The target was a barstar (barnase inhibitor) domain-containing protein from Streptomyces, possibly a single domain of it: MQTSTHSIRPLSASETVPASAKEILGTRCRTNIDLYAEWASVLGFPAWFGHNWTAFEDCLRTLADGSGPVTIVLRNAALLLEDEGPRELGVFLDILESNAFGLLLLDDSACDLGRLARRVTAAGFSLSALAEG

The starting design was a 66-residue minibinder: MTPEEIARFRRQYEEVLEILRNTPGVDPELRRETEEFLREPPDAKYLPELRYYYRQIRIAKEEAEQ

Computed backbone of the complex, before any changes:
């Protein structure tokens, strides 16, 4: 529907990380610039990738069109864009939702995931899958 | 950009301006931030940022009308 709770969610306690998942480190995604570099490296964005959200969205769209669905696991998820304001997080989430990209969120601390969930809600999105997971 | 994306961009831009003009109760900090972003018509490379403000302004309009 509007925000896809099935697209961005915590990995449940009973789940294992899919063997095919691409692993992204939240420790390398604290700013938008760092996030661009980590995602480009892990997902193989082309050399023309400009470091801005439009180019990021274009690269994700191209990846999905060419390879089909990609499962992405974000480790240390609570650090996601932690050094940016709420706008950057909201733009990132909108890009994933608009392109039906899924993201599995891992963090050792339920408290830290709770903090991330509040930031997501403040940006206008829902992690209702957290309640199920 | 596709023709659909261009059309959506124009609609969202115009709707944000209309809401700001017609909704005095929008949160002042959000209003200020949004107006700063729109000081000049945004370049199409800022479409994701415009979508963010569109979402926030729509939410703020609904809250102000409660």
């Amino acid at each position: 529907m509007q925000t896809s709770t099935h697209s961005i969610r915590p990995l449940s306690a009973s789940e294992t990380v899919p063997a095919s998942a691409k692993e992204i480190l939240g420790t390398r995604c604290r700013t938008n610039i760092d996030l661009y570099a980590e995602w480009a490296s892990v997902l193989g964005f082309p050399a023309w990738f400009g470091h801005n959200w439009t180019a990021f969205e274009d690269c994700l769209r191209t990846l999905a069109d060419g390879s089909g669905p990609v499962t992405i696991v974000l480790r240390n998820a609570a650090l996601l864009l932690e050094d940016e304001g709420p706008r950057e997080l909201g733009v990132f989430l909108d890009i994933l939702e608009s392109n039906a990209f899924g993201l599995l969120l891992l963090d050792d601390s339920a408290c830290d995931l709770g903090r991330l969930a509040r930031r997501v809600t403040a940006a206008g999105f829902s992690l209702s899958a957290l309640a199920e997971g | 950009m596709t023709p659909e994306e261009i059309a959506r961009f124009r609609r969202q831009y115009e709707e944000v301006l209309e809401i700001l003009r017609n909704t005095p109760g929008v949160d002042p900090e959000l209003r200020r931030e949004t107006e700063e972003f729109l000081r000049e018509p945004p370049d199409a490379k800022y479409l994701p940022e415009l979508r963010y403000y569109y979402r926030q302004i729509r939410i703020a309009k609904e809250e102000a009308e409660q």

The site was mostly helical, and the binder met it chiefly with helix 3. Binder P48 lay against target W53, T54 and I95, binder Y52 against target R87, G90 and V91, and binder R51 and R55 formed salt bridges with an acidic patch made of target E57, D94 and E97. All structures and effects on binding described here were computed, and none was measured. Each variant was made from and compared with the baseline, the best design up to that point.

The first mutation was E49->A, at a helix 3 glutamate that rested on target W53. Computed binding went down. The alanine lost W53 and only grazed target V91, which suggests that a methyl group was too short to reach the tryptophan ring. The starting design remained the baseline.

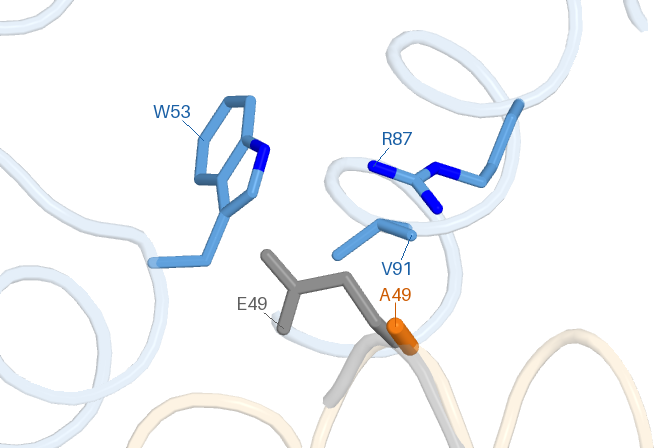
E49->A near target W53, R87 and V91, with the old side chain in gray, the new one in orange and target residues in blue. In every panel, a dashed line is a polar contact in that particular model; the description keeps to bonds found in a majority of the models.

E5->P was paired with F37->H. Binder E5, in helix 1, formed a salt bridge with target R61, and F37, in helix 2, brushed target R87. Predicted affinity fell sharply, and the binder could not be placed reliably. Proline may have disturbed helix 1, or the more polar histidine may have packed poorly, but the two effects were not separated.

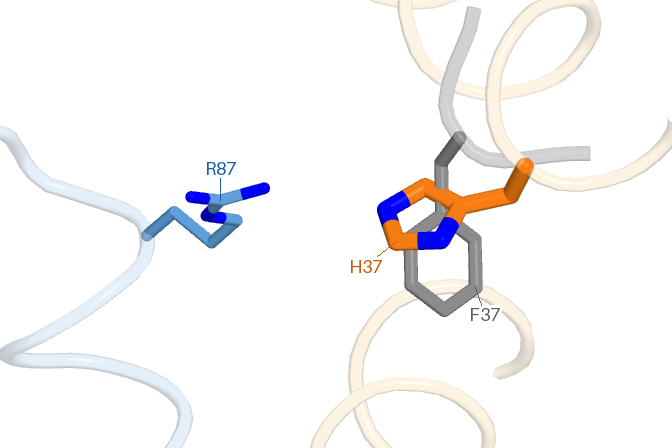
F37->H with target R87.

Another variant combined K45->Q with E49->S. The backbone of binder loop residue K45 was hydrogen bonded to target T54, while E49 leaned on target W53. The calculation disfavored the pair. Q45 kept the bond and added contact with target N52, but S49 only skimmed target W53 and V91. As with alanine, a shorter side chain at 49 was a plausible cause.

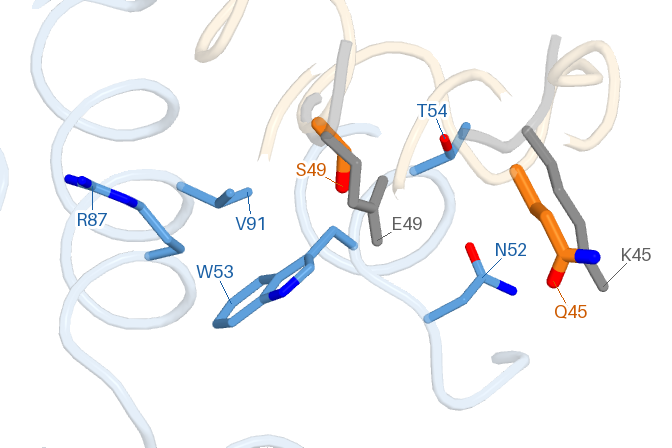
K45->Q and E49->S with target N52, W53, T54, R87 and V91.

E5->Q and I59->M changed the binder's partner for target R61 and a helix 3 residue at the edge of target G124. Computed binding was essentially unchanged, and neither mutation was kept. Q5 lost the salt bridge, while M59 settled against G124. Either the bridge was worth little or the methionine made up for it.

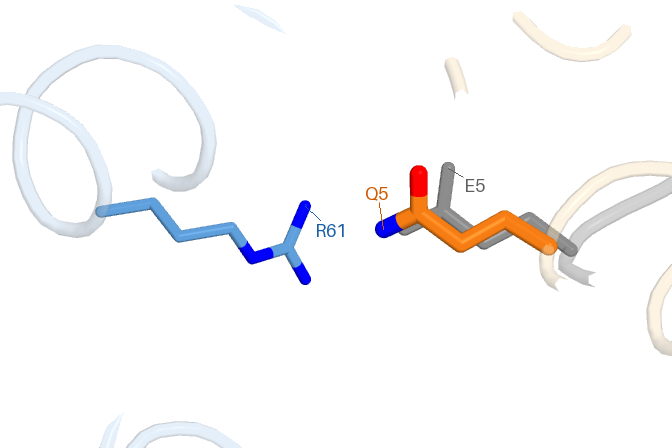
E5->Q with target R61.

Q56->I replaced a helix 3 glutamate in marginal contact with target A123 and G124. Predicted affinity rose, and this variant became the baseline. The isoleucine touched the same residues just as lightly, so these contacts did not explain the gain. A nonpolar side chain may simply have suited this small, uncharged edge of the site.

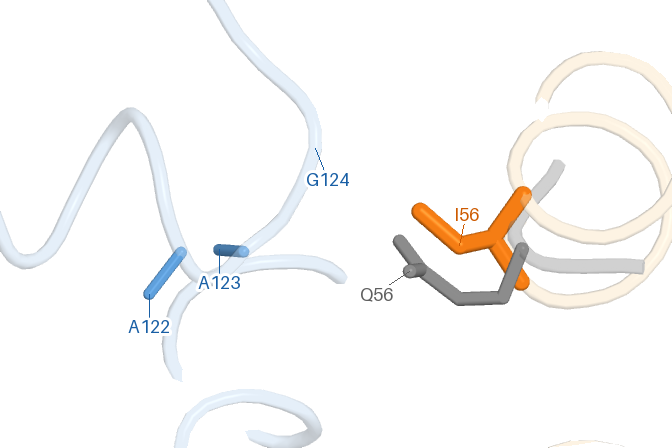
Q56->I with target A122, A123 and G124.

In the new baseline, binder K45 lay against target N52 and held its backbone bond to target T54. With K45->P, computed binding went down. The proline hardly reached T54, binder A44 lost its own backbone bond to that residue, and binder Y52 left target R87. Binder E29, L30 and E33 instead met target P86, R87 and G85, respectively. Proline lacks a backbone NH and restricts the chain, so it probably reshaped the loop and shifted the binder.

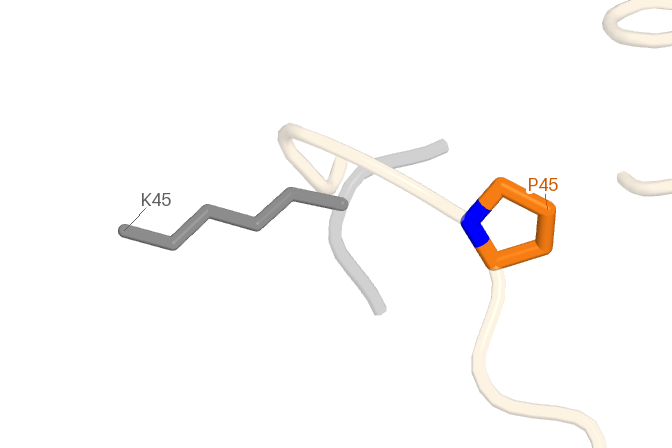
K45->P, with the old binder laid onto the new pose.

E5->M and F37->I altered the glutamate paired with target R61 and the phenylalanine bordering target R87. The variant was strongly disfavored by the calculation. Neither new residue held a consistent target contact, although binder Y53 gained a hydrogen bond to R87. Since loss of the E5 bridge had been tolerated alongside I59->M, suspicion fell on F37, whose ring may have supported the binder's fold.

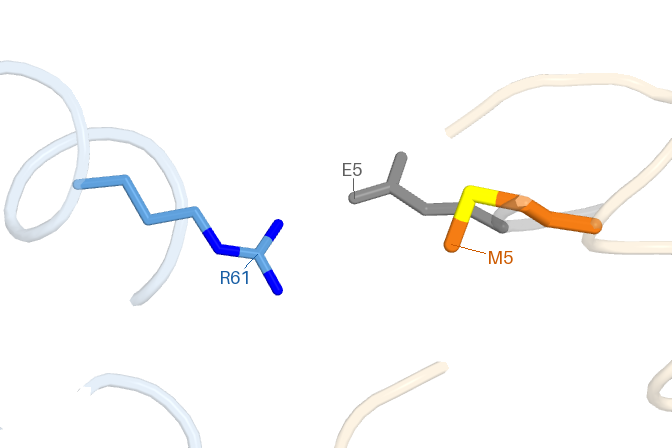
E5->M with target R61.

E49->Q came together with R55->L. In this baseline, binder E49 touched target W53 and formed a salt bridge with target R87, while binder R55 bridged target D94 and E97 and lay against F125. Computed binding went down steeply, leaving no dependable model of the complex. Both replacements were neutral, so lost charge pairing was a likely reason, though the share of each was unknown.

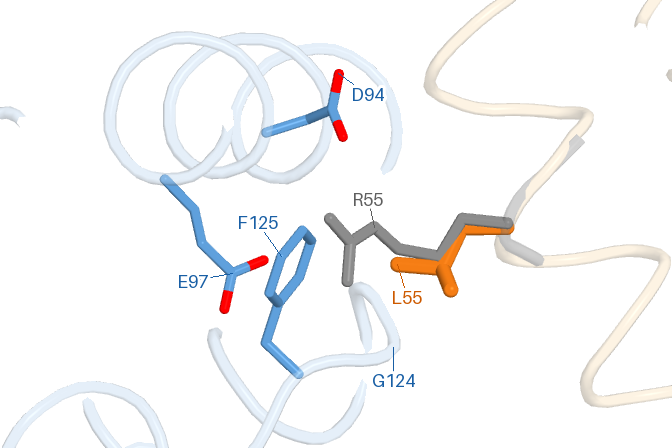
R55->L laid onto the earlier design's pose, with target D94, E97, G124 and F125.

Q12->R was combined with I59->M. Binder Q12, in helix 1, had no stable contact with the target, and I59 just reached target G124. The calculation favored this variant, and both mutations joined Q56->I in the baseline. R12 stayed off the target and M59 only grazed G124. Elsewhere, binder E33 gained a salt bridge to target R87, and binder Y52 gained a hydrogen bond to R87 and contact with target D94. The binder loop lost the bond from A44 to target T54 and the contact of K45 with target N52. The benefit may have come from a reseating of the binder, and could not be assigned to either mutation alone.

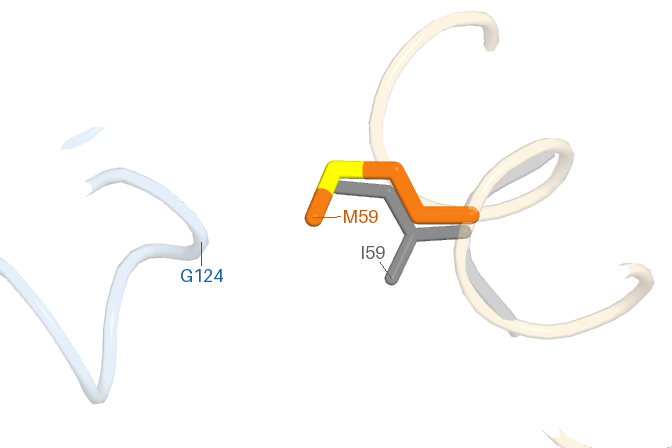
I59->M with target G124.

N22->E and K45->V changed a helix 1 residue that did not engage the target and the loop residue bonded to target T54. Predicted affinity fell. E22 found no partner and V45 preserved the backbone bond, but the newly gained links from binder E33 and Y52 to target R87, and from Y52 to target D94, disappeared. The branched valine may have altered the loop enough to move the binder, though the added charge at 22 could also have mattered.

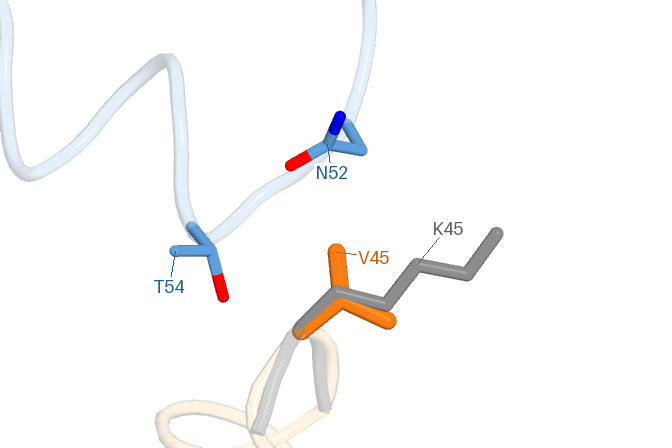
K45->V with target N52 and T54.

T23->Y put an aromatic ring at a binder loop position with no regular target contact. It was disfavored by the calculation. The tyrosine also stayed clear of the target, and binder I56 lost a contact it had been making with target R87, so the effect was presumably indirect.

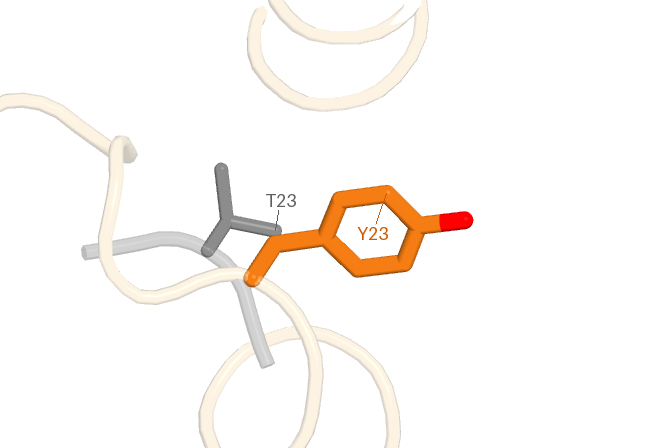
T23->Y in a binder loop.

Y52->R and I56->V both lay in helix 3. Binder Y52 touched target R87, G90, V91, D94, A123 and F125, with hydrogen bonds to R87 and the A123 backbone, and binder I56 rested on R87. Predicted affinity fell a long way, and no trustworthy placement emerged. A flexible, charged arginine was probably a poor substitute for a ring sitting on nonpolar surface beside target R87, although the smaller valine may have contributed.

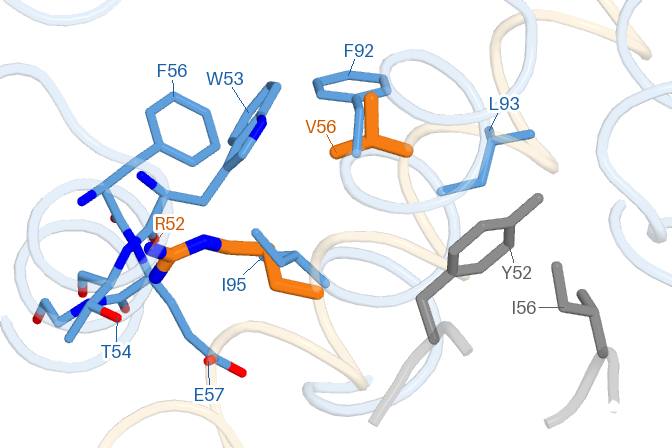
Y52->R and I56->V laid onto the earlier design's pose, with target W53, T54, F56, E57, D58, F92, L93 and I95.

E49->D removed one methylene from the binder side chain lying on target W53. Computed binding went down markedly, and the binder's position became uncertain. Negative charge alone was evidently not enough. Reach toward W53 may have mattered, as with alanine and serine, and aspartate's weak preference for helices could have added to the cost.

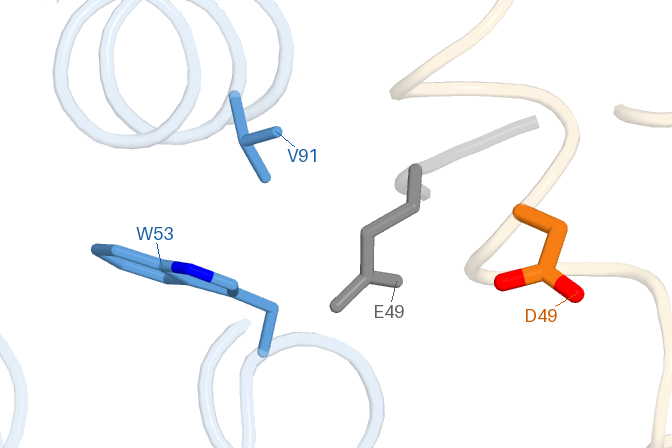
E49->D with target W53 and V91.

E35->L in helix 2 and P41->N in the following loop changed two binder residues without lasting target contacts. The calculation heavily disfavored the pair and gave no reliable pose. Interface contacts offered no explanation, but losing the rigid proline or exposing a leucine might have unsettled the fold.

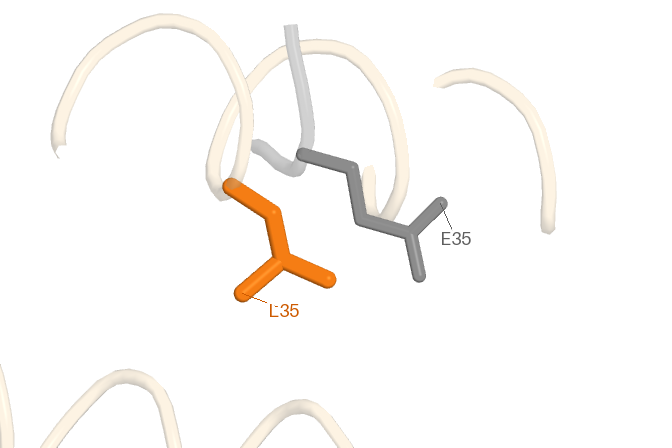
E35->L laid onto the earlier design's pose.

E33->D and R51->K each preserved a charge. Binder E33 formed a salt bridge with target R87, while binder R51 bridged target E57 and D94, hydrogen bonded to S98 and sat near the like-charged R61. Predicted affinity fell. D33 scarcely reached R87, and K51 kept its D94 bridge and S98 bond but lost E57. Binder Y52 also lost its bond to R87 and its contact with D94, and binder I56 came off R87. Aspartate was probably too short, and lysine's single amino group less able than arginine's broad head to span two acids.

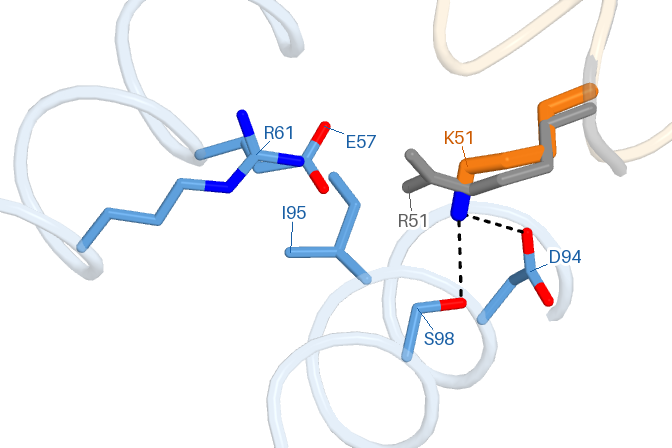
R51->K with target E57, R61, D94, I95 and S98.

E40->D shortened a binder loop residue that had no settled contact with the target. Computed binding went down by a wide margin. D40 remained off the interface, but binder E29 and E33 moved onto target P86, and E33 traded its salt bridge with target R87 for a bond to that residue's backbone. R87 also lost its hydrogen bond with binder Y52 and its contact with binder I56. The loop may have helped set how helices 2 and 3 met the target.

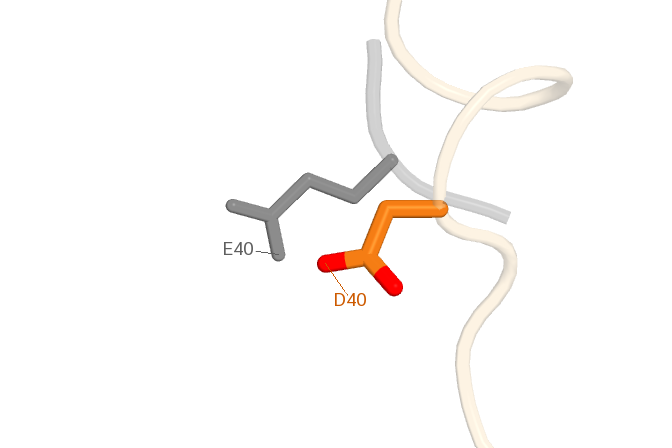
E40->D, with the old binder laid onto the new pose.

Y46->T and R51->Y replaced a binder loop tyrosine that brushed target T54 and the arginine spanning target E57 and D94. The variant was strongly disfavored, and the complex could not be modelled with confidence. Tyrosine cannot form those salt bridges, which probably accounted for some of the loss, although a role for position 46 was not excluded.

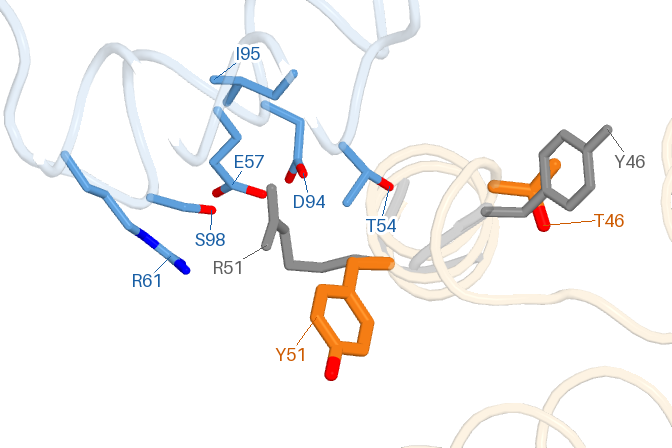
R51->Y and Y46->T laid onto the earlier design's pose, with target T54, E57, R61, D94, I95 and S98.

M1->P changed the binder's N-terminal residue, which had no persistent target contact. Predicted affinity stayed about level, and the baseline was retained. P1 did not engage the target either. The salt bridge from binder E5 to target R61, absent from this baseline, reappeared without evident benefit.

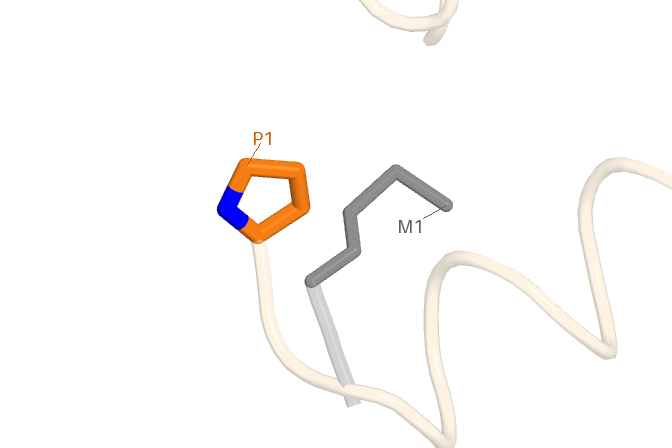
M1->P at the binder's N terminus.

The best design overall carried Q12->R, Q56->I and I59->M, and had a confidently modelled interface and far better predicted binding than the start: MTPEEIARFRRRYEEVLEILRNTPGVDPELRRETEEFLREPPDAKYLPELRYYYRIIRMAKEEAEQ

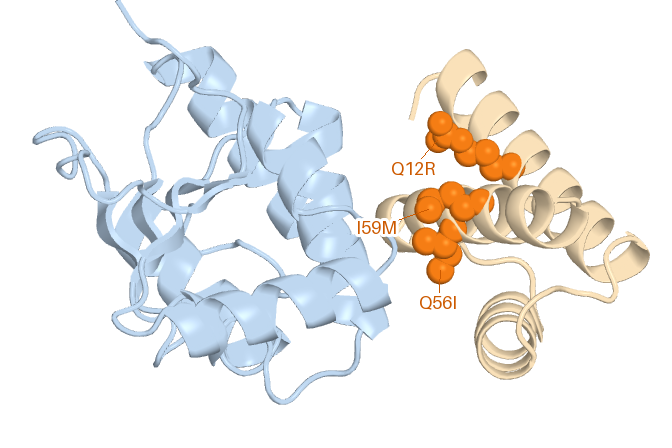
The whole final complex, with the target in pale blue, the binder in pale orange and side chains that differ from the start as orange spheres.

For this target, the predictions favored a helix that presented nonpolar surface and positive charge side by side. Binder P48 covered target W53, T54 and I95, and a full-length glutamate at 49 reached W53. A tyrosine at 52 lay across target G90, V91, A123 and F125 while also making hydrogen bonds. Arginines at 51 and 55 matched the acidic patch of target E57, D94 and E97. Target R87 was surrounded by binder E33, Y52, Y53 and I56, with isoleucine preferred to glutamine at 56, and the backbone of binder K45 held target T54. Support for positions 33, 51, 52 and 55 came from contacts and paired mutations, and for 48 and 53 from contacts alone.

The predictions disfavored shorter side chains at 49, proline at 45, and variants that replaced Y52, either interface arginine or F37. The salt bridge to target R61 seemed dispensable. Positions off the interface also called for care, since the loop mutations T23->Y and E40->D each lowered computed binding without a steady target contact of their own.